Q: The target is a bacterial polymerase nucleotidyl transferase domain-containing protein: MVEGVLTMQEKELKIIERFKNLVSQKVKIYELRIFGSRVRGNATEESDLDVFLVVYRLDHSTEKYISDCAWEAGFPEDIIIIPVTISLDTLRNSPIRESVFIKNVYREGIAV

The starting binder is a nanobody: EVQLVESGGGLVQAGGSLRLSCVASGIDIDGADLAWYRQPPGNERDWVATILAYIAEYADSVKGRFTVSRDNAKNTLYLQMNSLEPEDTATYYCWDENSKIWGQGTLVTVSS

Where do they meet?

A: The site has a hydrophobic patch, including target Ile82, Val84, Ile86, Ile96 and Phe101, along with polar target residues Asp50, His60 and Glu63. The binder's CDR2 covers much of the patch, while CDR1 and CDR3 approach target His60. Numbering is sequential along each chain, with no antibody scheme. All structures and binding outcomes here are computed predictions, not assay measurements.

Q: The first trial makes Asp33Glu, Ile55Leu and Asn98Ile in the binder. Asp33 sits near the like charge of target Glu63, Ile55 touches target Val84 and Phe101, and Asn98 touches target Leu58 and hydrogen-bonds to target Glu63. Does the variant bind more or less avidly?

A: Apparently neither; predicted binding looks unchanged, so the start remains the reference, the best design so far. Glu33 rests against target Ile86, Ile98 spans target Leu58, Asp59, His60 and Glu63, and binder Glu97 moves its hydrogen bond from target Ser94 to Thr90. Extra packing and less repulsion may offset the lost Asn98 bond.

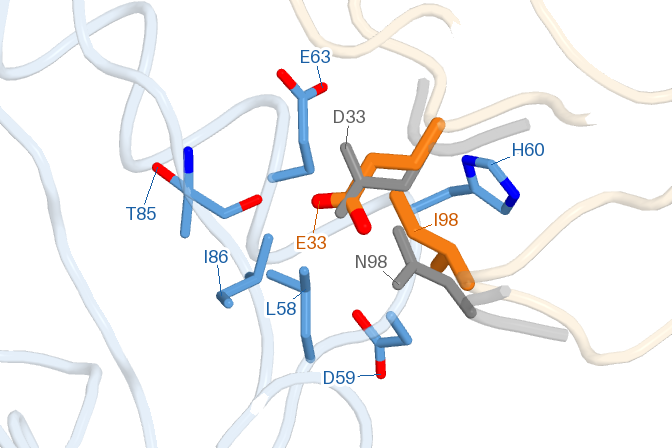
Asn98Ile and Asp33Glu near target Leu58, His60, Glu63 and Ile86, with old side chains gray, new ones orange and target residues blue. In every panel, a dashed line is a polar contact in that particular model; the text counts only contacts that most of the models share.

Q: Next come Ile27Leu, Tyr54Ser and Glu97Thr. Ile27 touches target His60, Tyr54 hydrogen-bonds to target Asp50 and lies against target Ile82 and Val84, and Glu97 bonds to target Ser94. True or false: these substitutions would favor binding.

A: False; they are predicted to disfavor it strongly, and no reliable complex emerges. Serine may be too short to replace tyrosine, though its share is not isolated.

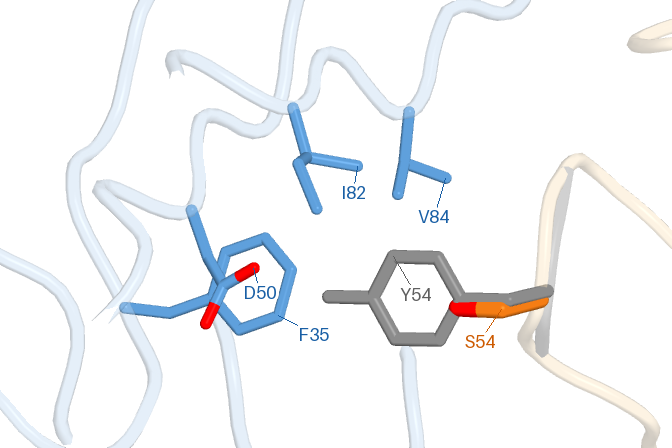
Tyr54Ser, overlaid on the earlier pose, with target Phe35, Asp50, Ile82 and Val84.

Q: Binder Glu57, in CDR2, touches target Ile96, Ser99 and Phe101, and hydrogen-bonds to that phenylalanine's backbone. Does Glu57Met retain, exceed or fall short of the reference's binding?

A: It exceeds it in the prediction and becomes the reference. Met57 keeps the same neighbors without the backbone bond, and binder Glu97 loses its bond to target Ser94. A nonpolar chain probably suits this greasy spot better than a carboxylate, which is costly to strip of water.

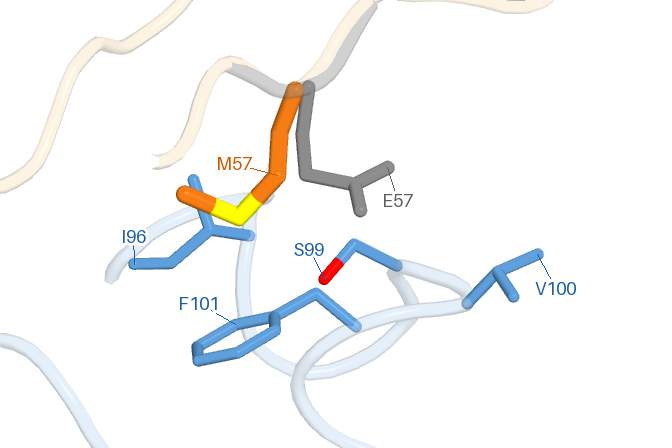
Glu57Met with target Ile96, Ser99 and Phe101.

Q: Take Leu52Pro, Asp96Leu and Glu97Tyr. Leu52 rests on target Val84 and Ile86, Asp96 hydrogen-bonds to target His60, and Glu97 grazes target Thr90 and Ser94. Is this variant predicted to be the better binder?

A: No, predicted far worse, with its placement uncertain. Proline may distort CDR2, and leucine cannot make aspartate's hydrogen bond, but no single cause is established.

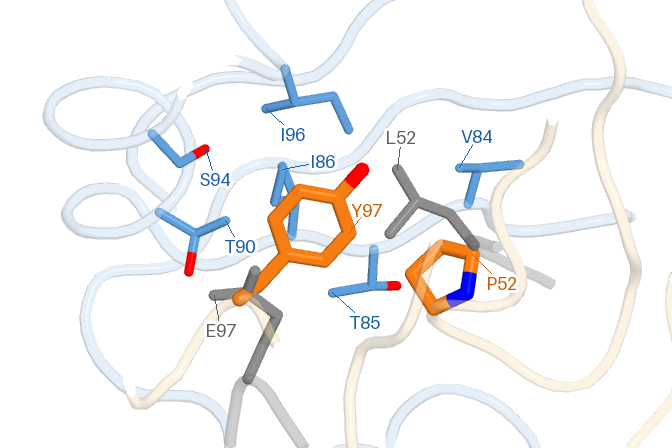
Leu52Pro and Glu97Tyr with target Val84, Ile86, Thr90 and Ser94.

Q: Tyr54Val alone replaces the CDR2 ring that bonds to target Asp50 and leans on target Ile82. Is it beneficial, detrimental or neutral?

A: Strongly detrimental, as modelled. Val54 makes no lasting contact with the target, presumably because it lacks both tyrosine's reach and its hydroxyl.

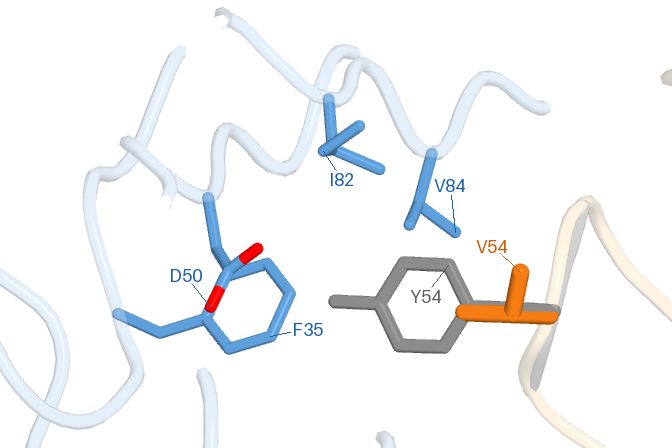
Tyr54Val with target Phe35, Asp50, Ile82 and Val84.

Q: Binder Ile27 meets target His60, Leu52 meets target Val84 and Ile86, and Ile55 meets target Val84 and Phe101. After Ile27Arg, Leu52Met and Ile55Val, is binding more or less avid?

A: Much less avid, the prediction suggests. Without a dependable bound structure, contacts cannot tell which substitution is responsible.

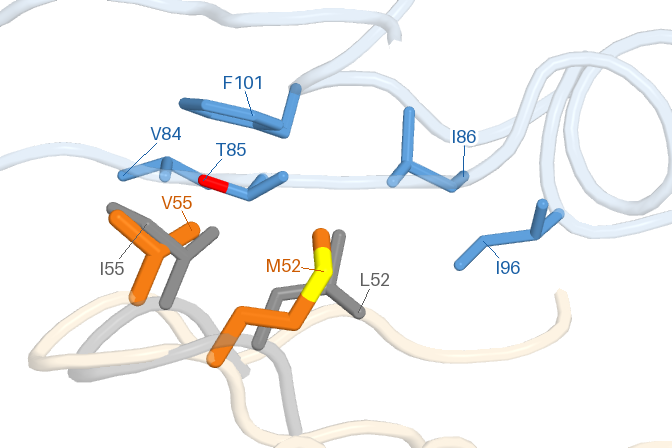
Leu52Met and Ile55Val with target Val84, Ile86 and Phe101.

Q: Binder Gly31, in CDR1, brushes target Glu63, while Asp96 bonds to target His60. True or false: Gly31Asp with Asp96Phe would favor binding.

A: False; computed binding drops sharply, and the arrangement is unresolved. Asp31 might repel target Glu63, while Phe96 puts bulk in place of a hydrogen-bonding group.

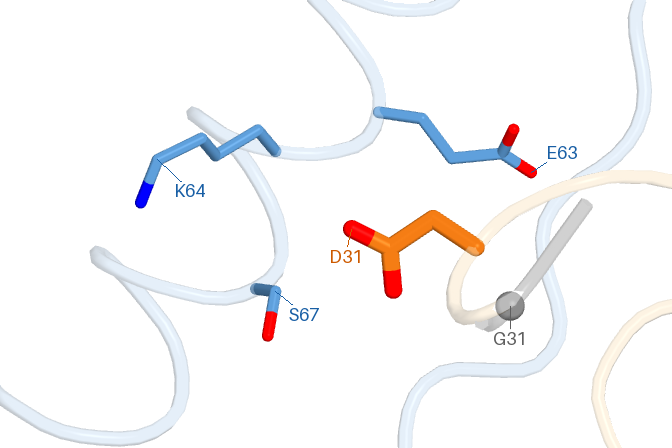
Gly31Asp, overlaid on the earlier pose, with target Glu63, Lys64 and Ser67.

Q: Leu52Tyr changes only the CDR2 leucine lying on target Val84 and Ile86. Does it retain, exceed or fall short of the reference's binding?

A: It falls far short in the prediction, with no trustworthy placement. The rigid ring may be too large for the space leucine fills.

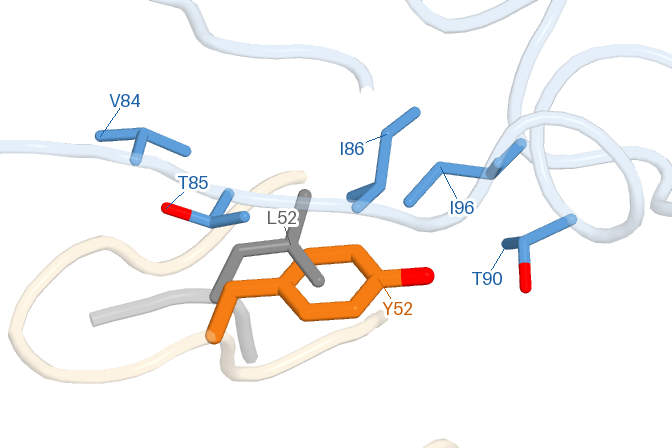
Leu52Tyr with target Val84, Ile86 and Ile96.

Q: Leu52Asn puts an amide at that same contact with target Val84 and Ile86. Is it predicted to be the better binder?

A: No, predicted far worse, again without a clear complex. Asparagine is close to leucine in size but polar, so this position probably needs both nonpolar character and a particular shape.

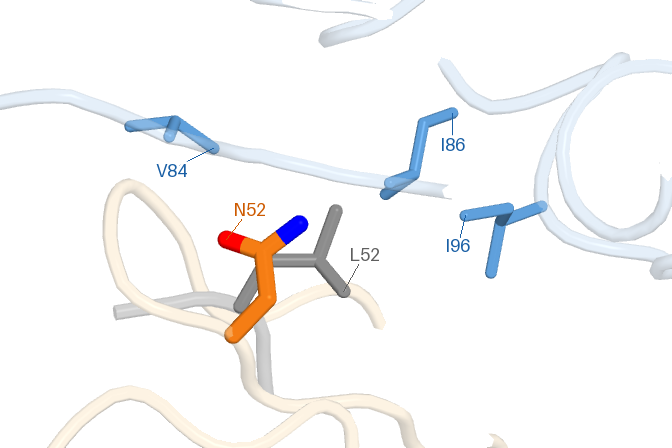
Leu52Asn, overlaid on the earlier pose, with target Val84, Ile86 and Ile96.

Q: Consider Thr50Phe, Leu52Tyr and Met57Arg. Thr50 touches target Ile96, Leu52 touches target Val84 and Ile86, and Met57 touches target Ile96, Ser99 and Phe101. Beneficial, detrimental or neutral?

A: Heavily detrimental to predicted binding, leaving the contacts uncertain. Leu52Tyr is already damaging alone, so this says little about the other two.

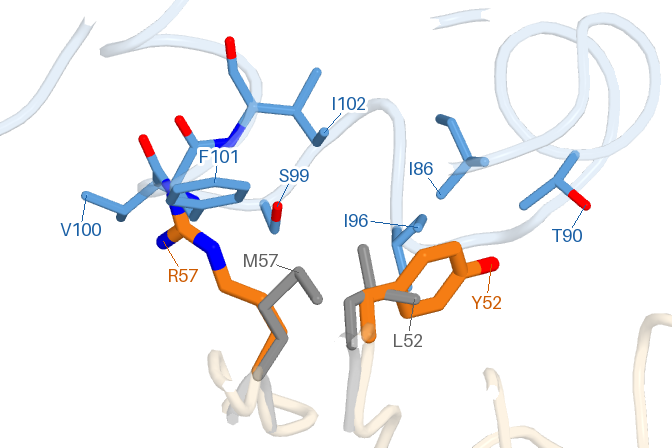
Met57Arg and Leu52Tyr, overlaid on the earlier pose, with target Ile86, Ile96 and Phe101.

Q: Binder Ile27 rests against target His60, which binder Ser99 only skims. After Ile27Ser and Ser99Arg, is binding more or less avid?

A: Far less avid, by prediction. Arg99 presses against and hydrogen-bonds to target His60, but Ser27 hardly reaches it and binder Asp96 loses its bond there. Binder Leu52 also leaves target Ile86, and Asn98 leaves target Leu58. The new contact apparently cannot repay these losses.

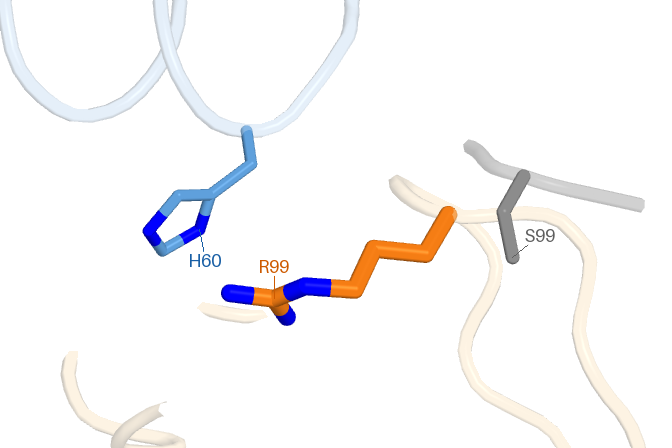
Ser99Arg with target His60.

Q: Ile27Leu and Ile55Phe alter the contacts with target His60 and with target Val84 and Phe101, respectively. True or false: the pair would favor binding.

A: False; expected binding is much poorer, and no convincing complex forms. Phe55 may crowd the patch, or Leu27 may fit differently from isoleucine.

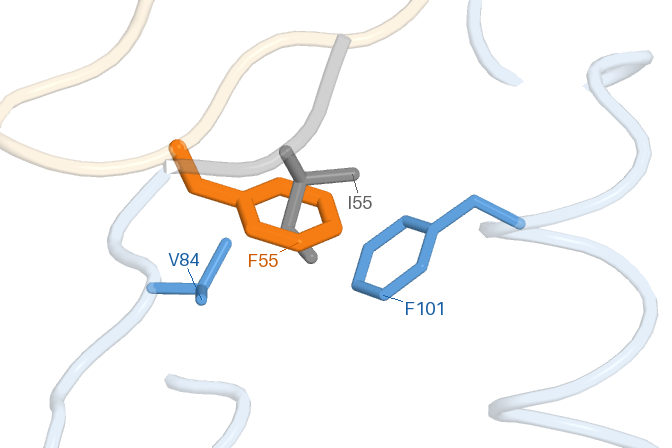
Ile55Phe with target Val84 and Phe101.

Q: Binder Met57 sits among target Ile96, Ser99 and Phe101, and Glu97 lightly touches target Thr90 and Ser94. Does Met57Leu with Glu97Ala retain, exceed or fall short of the reference's binding?

A: It is predicted to fall far short. The binder's position is too uncertain for contacts to explain why.

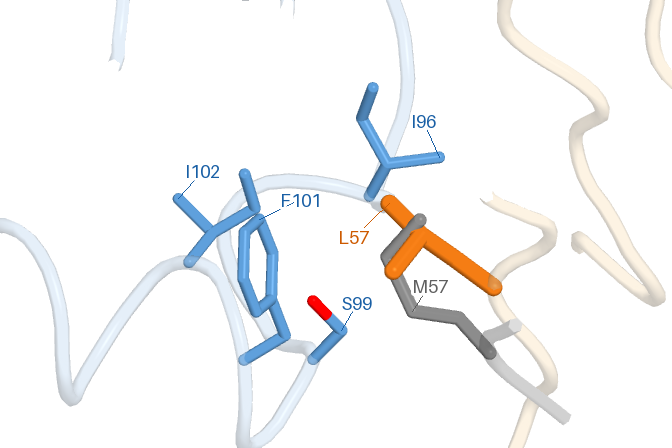
Met57Leu with target Ile96, Ser99 and Phe101.

Q: Now take Ile55Val, Met57Leu and Asn98Tyr. Ile55 touches target Val84 and Phe101, Met57 touches target Ile96, Ser99 and Phe101, and Asn98 meets target Leu58 and bonds to target Glu63. Is this predicted to be the better binder?

A: Yes, predicted better, and all three enter the reference. Val55 keeps only target Phe101, Leu57 keeps methionine's partners, and Tyr98 spreads across target Leu58, Asp59, His60 and Glu63. Binder Asp96 gains packing against target His60, and Asp33 is no longer close to target Glu63's charge. The ring's broad coverage may help, although nothing isolates it. Val55 and Leu57 also occur in poorly faring variants, so a group's outcome is no verdict on each member.

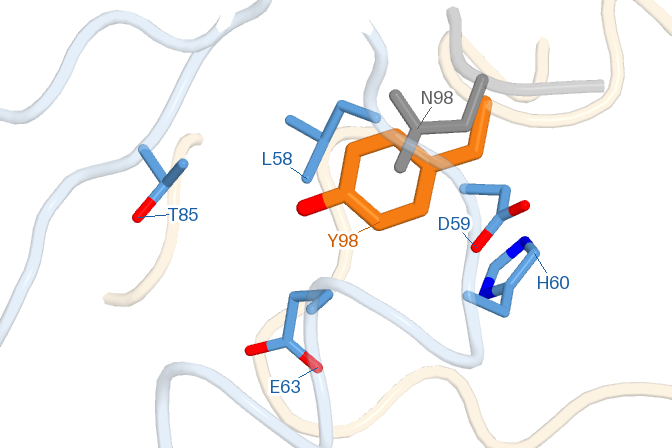
Asn98Tyr with target Leu58, Asp59, His60 and Glu63.

Q: In this reference, Tyr54 bonds to target Asp50 and covers target Ile82 and Val84, while Glu97 bonds to target Thr90. Is Tyr54Val with Glu97Leu beneficial, detrimental or neutral?

A: Severely detrimental, as computed, with no settled binding geometry. Neither new side chain can hydrogen-bond, and the earlier Tyr54Val trial suggests that losing the tyrosine could suffice.

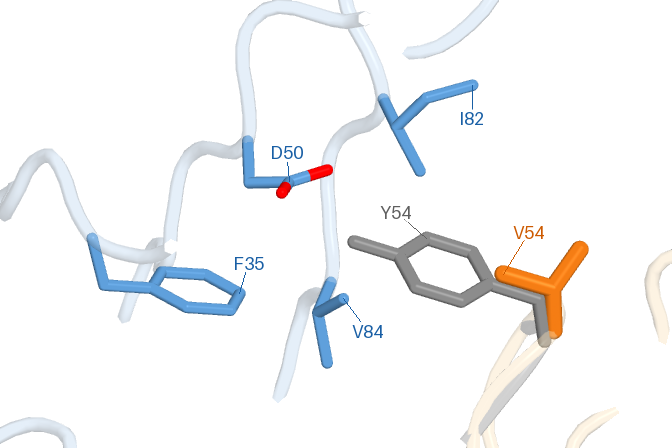
Tyr54Val with target Phe35, Asp50, Ile82 and Val84.

Q: Binder Asp33 now grazes target Leu58, Thr85 and Ile86, and Glu97 bonds to target Thr90. After Asp33Asn and Glu97Asp, is binding more or less avid?

A: More avid, it seems from the prediction, making this the reference. Asn33 hydrogen-bonds to the backbone of target Thr85, Asp97 keeps the bond to target Thr90, and binder Tyr98 gains one to target Glu63. A neutral amide, able to donate a hydrogen bond, may suit this spot better than an acid, though either substitution could contribute.

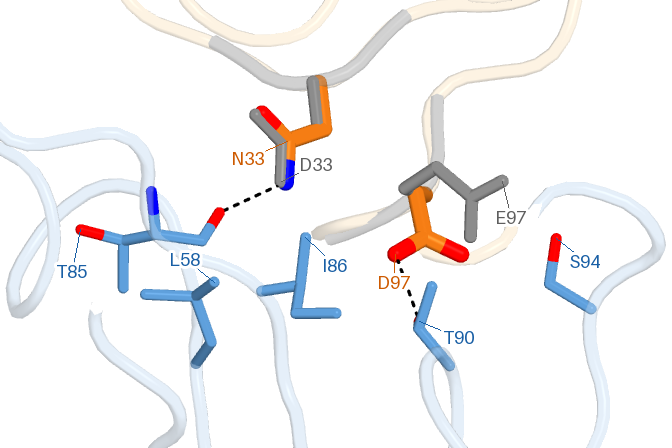
Asp33Asn and Glu97Asp with target Leu58, Thr85, Ile86 and Thr90.

Q: Consider Asp28Tyr, Ala53Phe and Asp97Leu. Asp28 skims target His60, Ala53 brushes target Pro83 and Val84, and Asp97 bonds to target Thr90. Does this retain, exceed or fall short of the reference's binding?

A: It falls short, as modelled. Phe53 gains contact with target Ile82, but Tyr28 finds no stable partner, Leu97 scarcely meets target Thr90, and binder Tyr98 loses its bond to target Glu63. The lost hydrogen bonds probably outweigh the added packing.

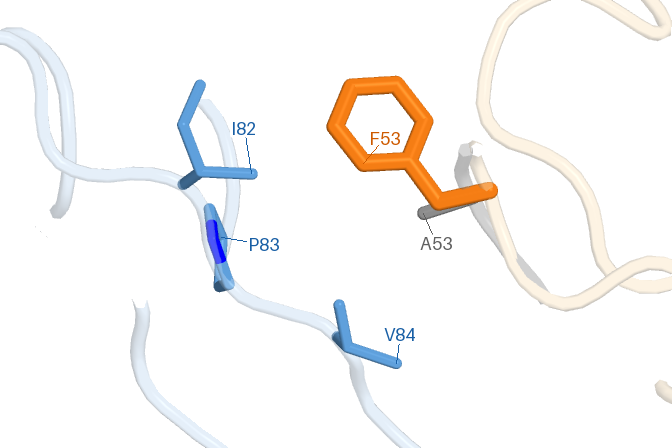
Ala53Phe with target Ile82, Pro83 and Val84.

Q: Which design is best overall?

A: The one carrying Asp33Asn, Ile55Val, Glu57Leu, Glu97Asp and Asn98Tyr, predicted to bind far better than the start: EVQLVESGGGLVQAGGSLRLSCVASGIDIDGANLAWYRQPPGNERDWVATILAYVALYADSVKGRFTVSRDNAKNTLYLQMNSLEPEDTATYYCWDDYSKIWGQGTLVTVSS

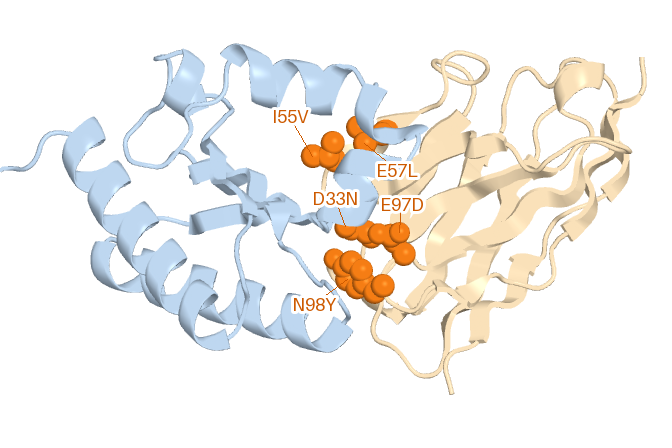
The final complex, with the target pale blue, the binder pale orange and side chains that differ from the start as orange spheres.

Q: What does this target want from a binder?

A: The predictions favor a closely fitted, largely nonpolar CDR2. That means Leu52 against target Val84, Ile86 and Ile96, Tyr54 reaching target Asp50 over target Ile82 and Val84, and aliphatic side chains at binder positions 55 and 57 beside target Phe101. Binder Trp47 and Thr50 add cover for target Ile96.

Around that core, they favor Ile27 and Asp96 at target His60, a neutral amide at binder position 33 for the target Thr85 backbone, a short acid at 97 for target Thr90, and tyrosine at 98 across target Leu58 and Glu63, although these preferences rest on combined substitutions. They argue against tyrosine or asparagine at binder position 52, a small residue at 54, a charge at 57, and trading CDR3's hydrogen bonds for hydrophobic bulk.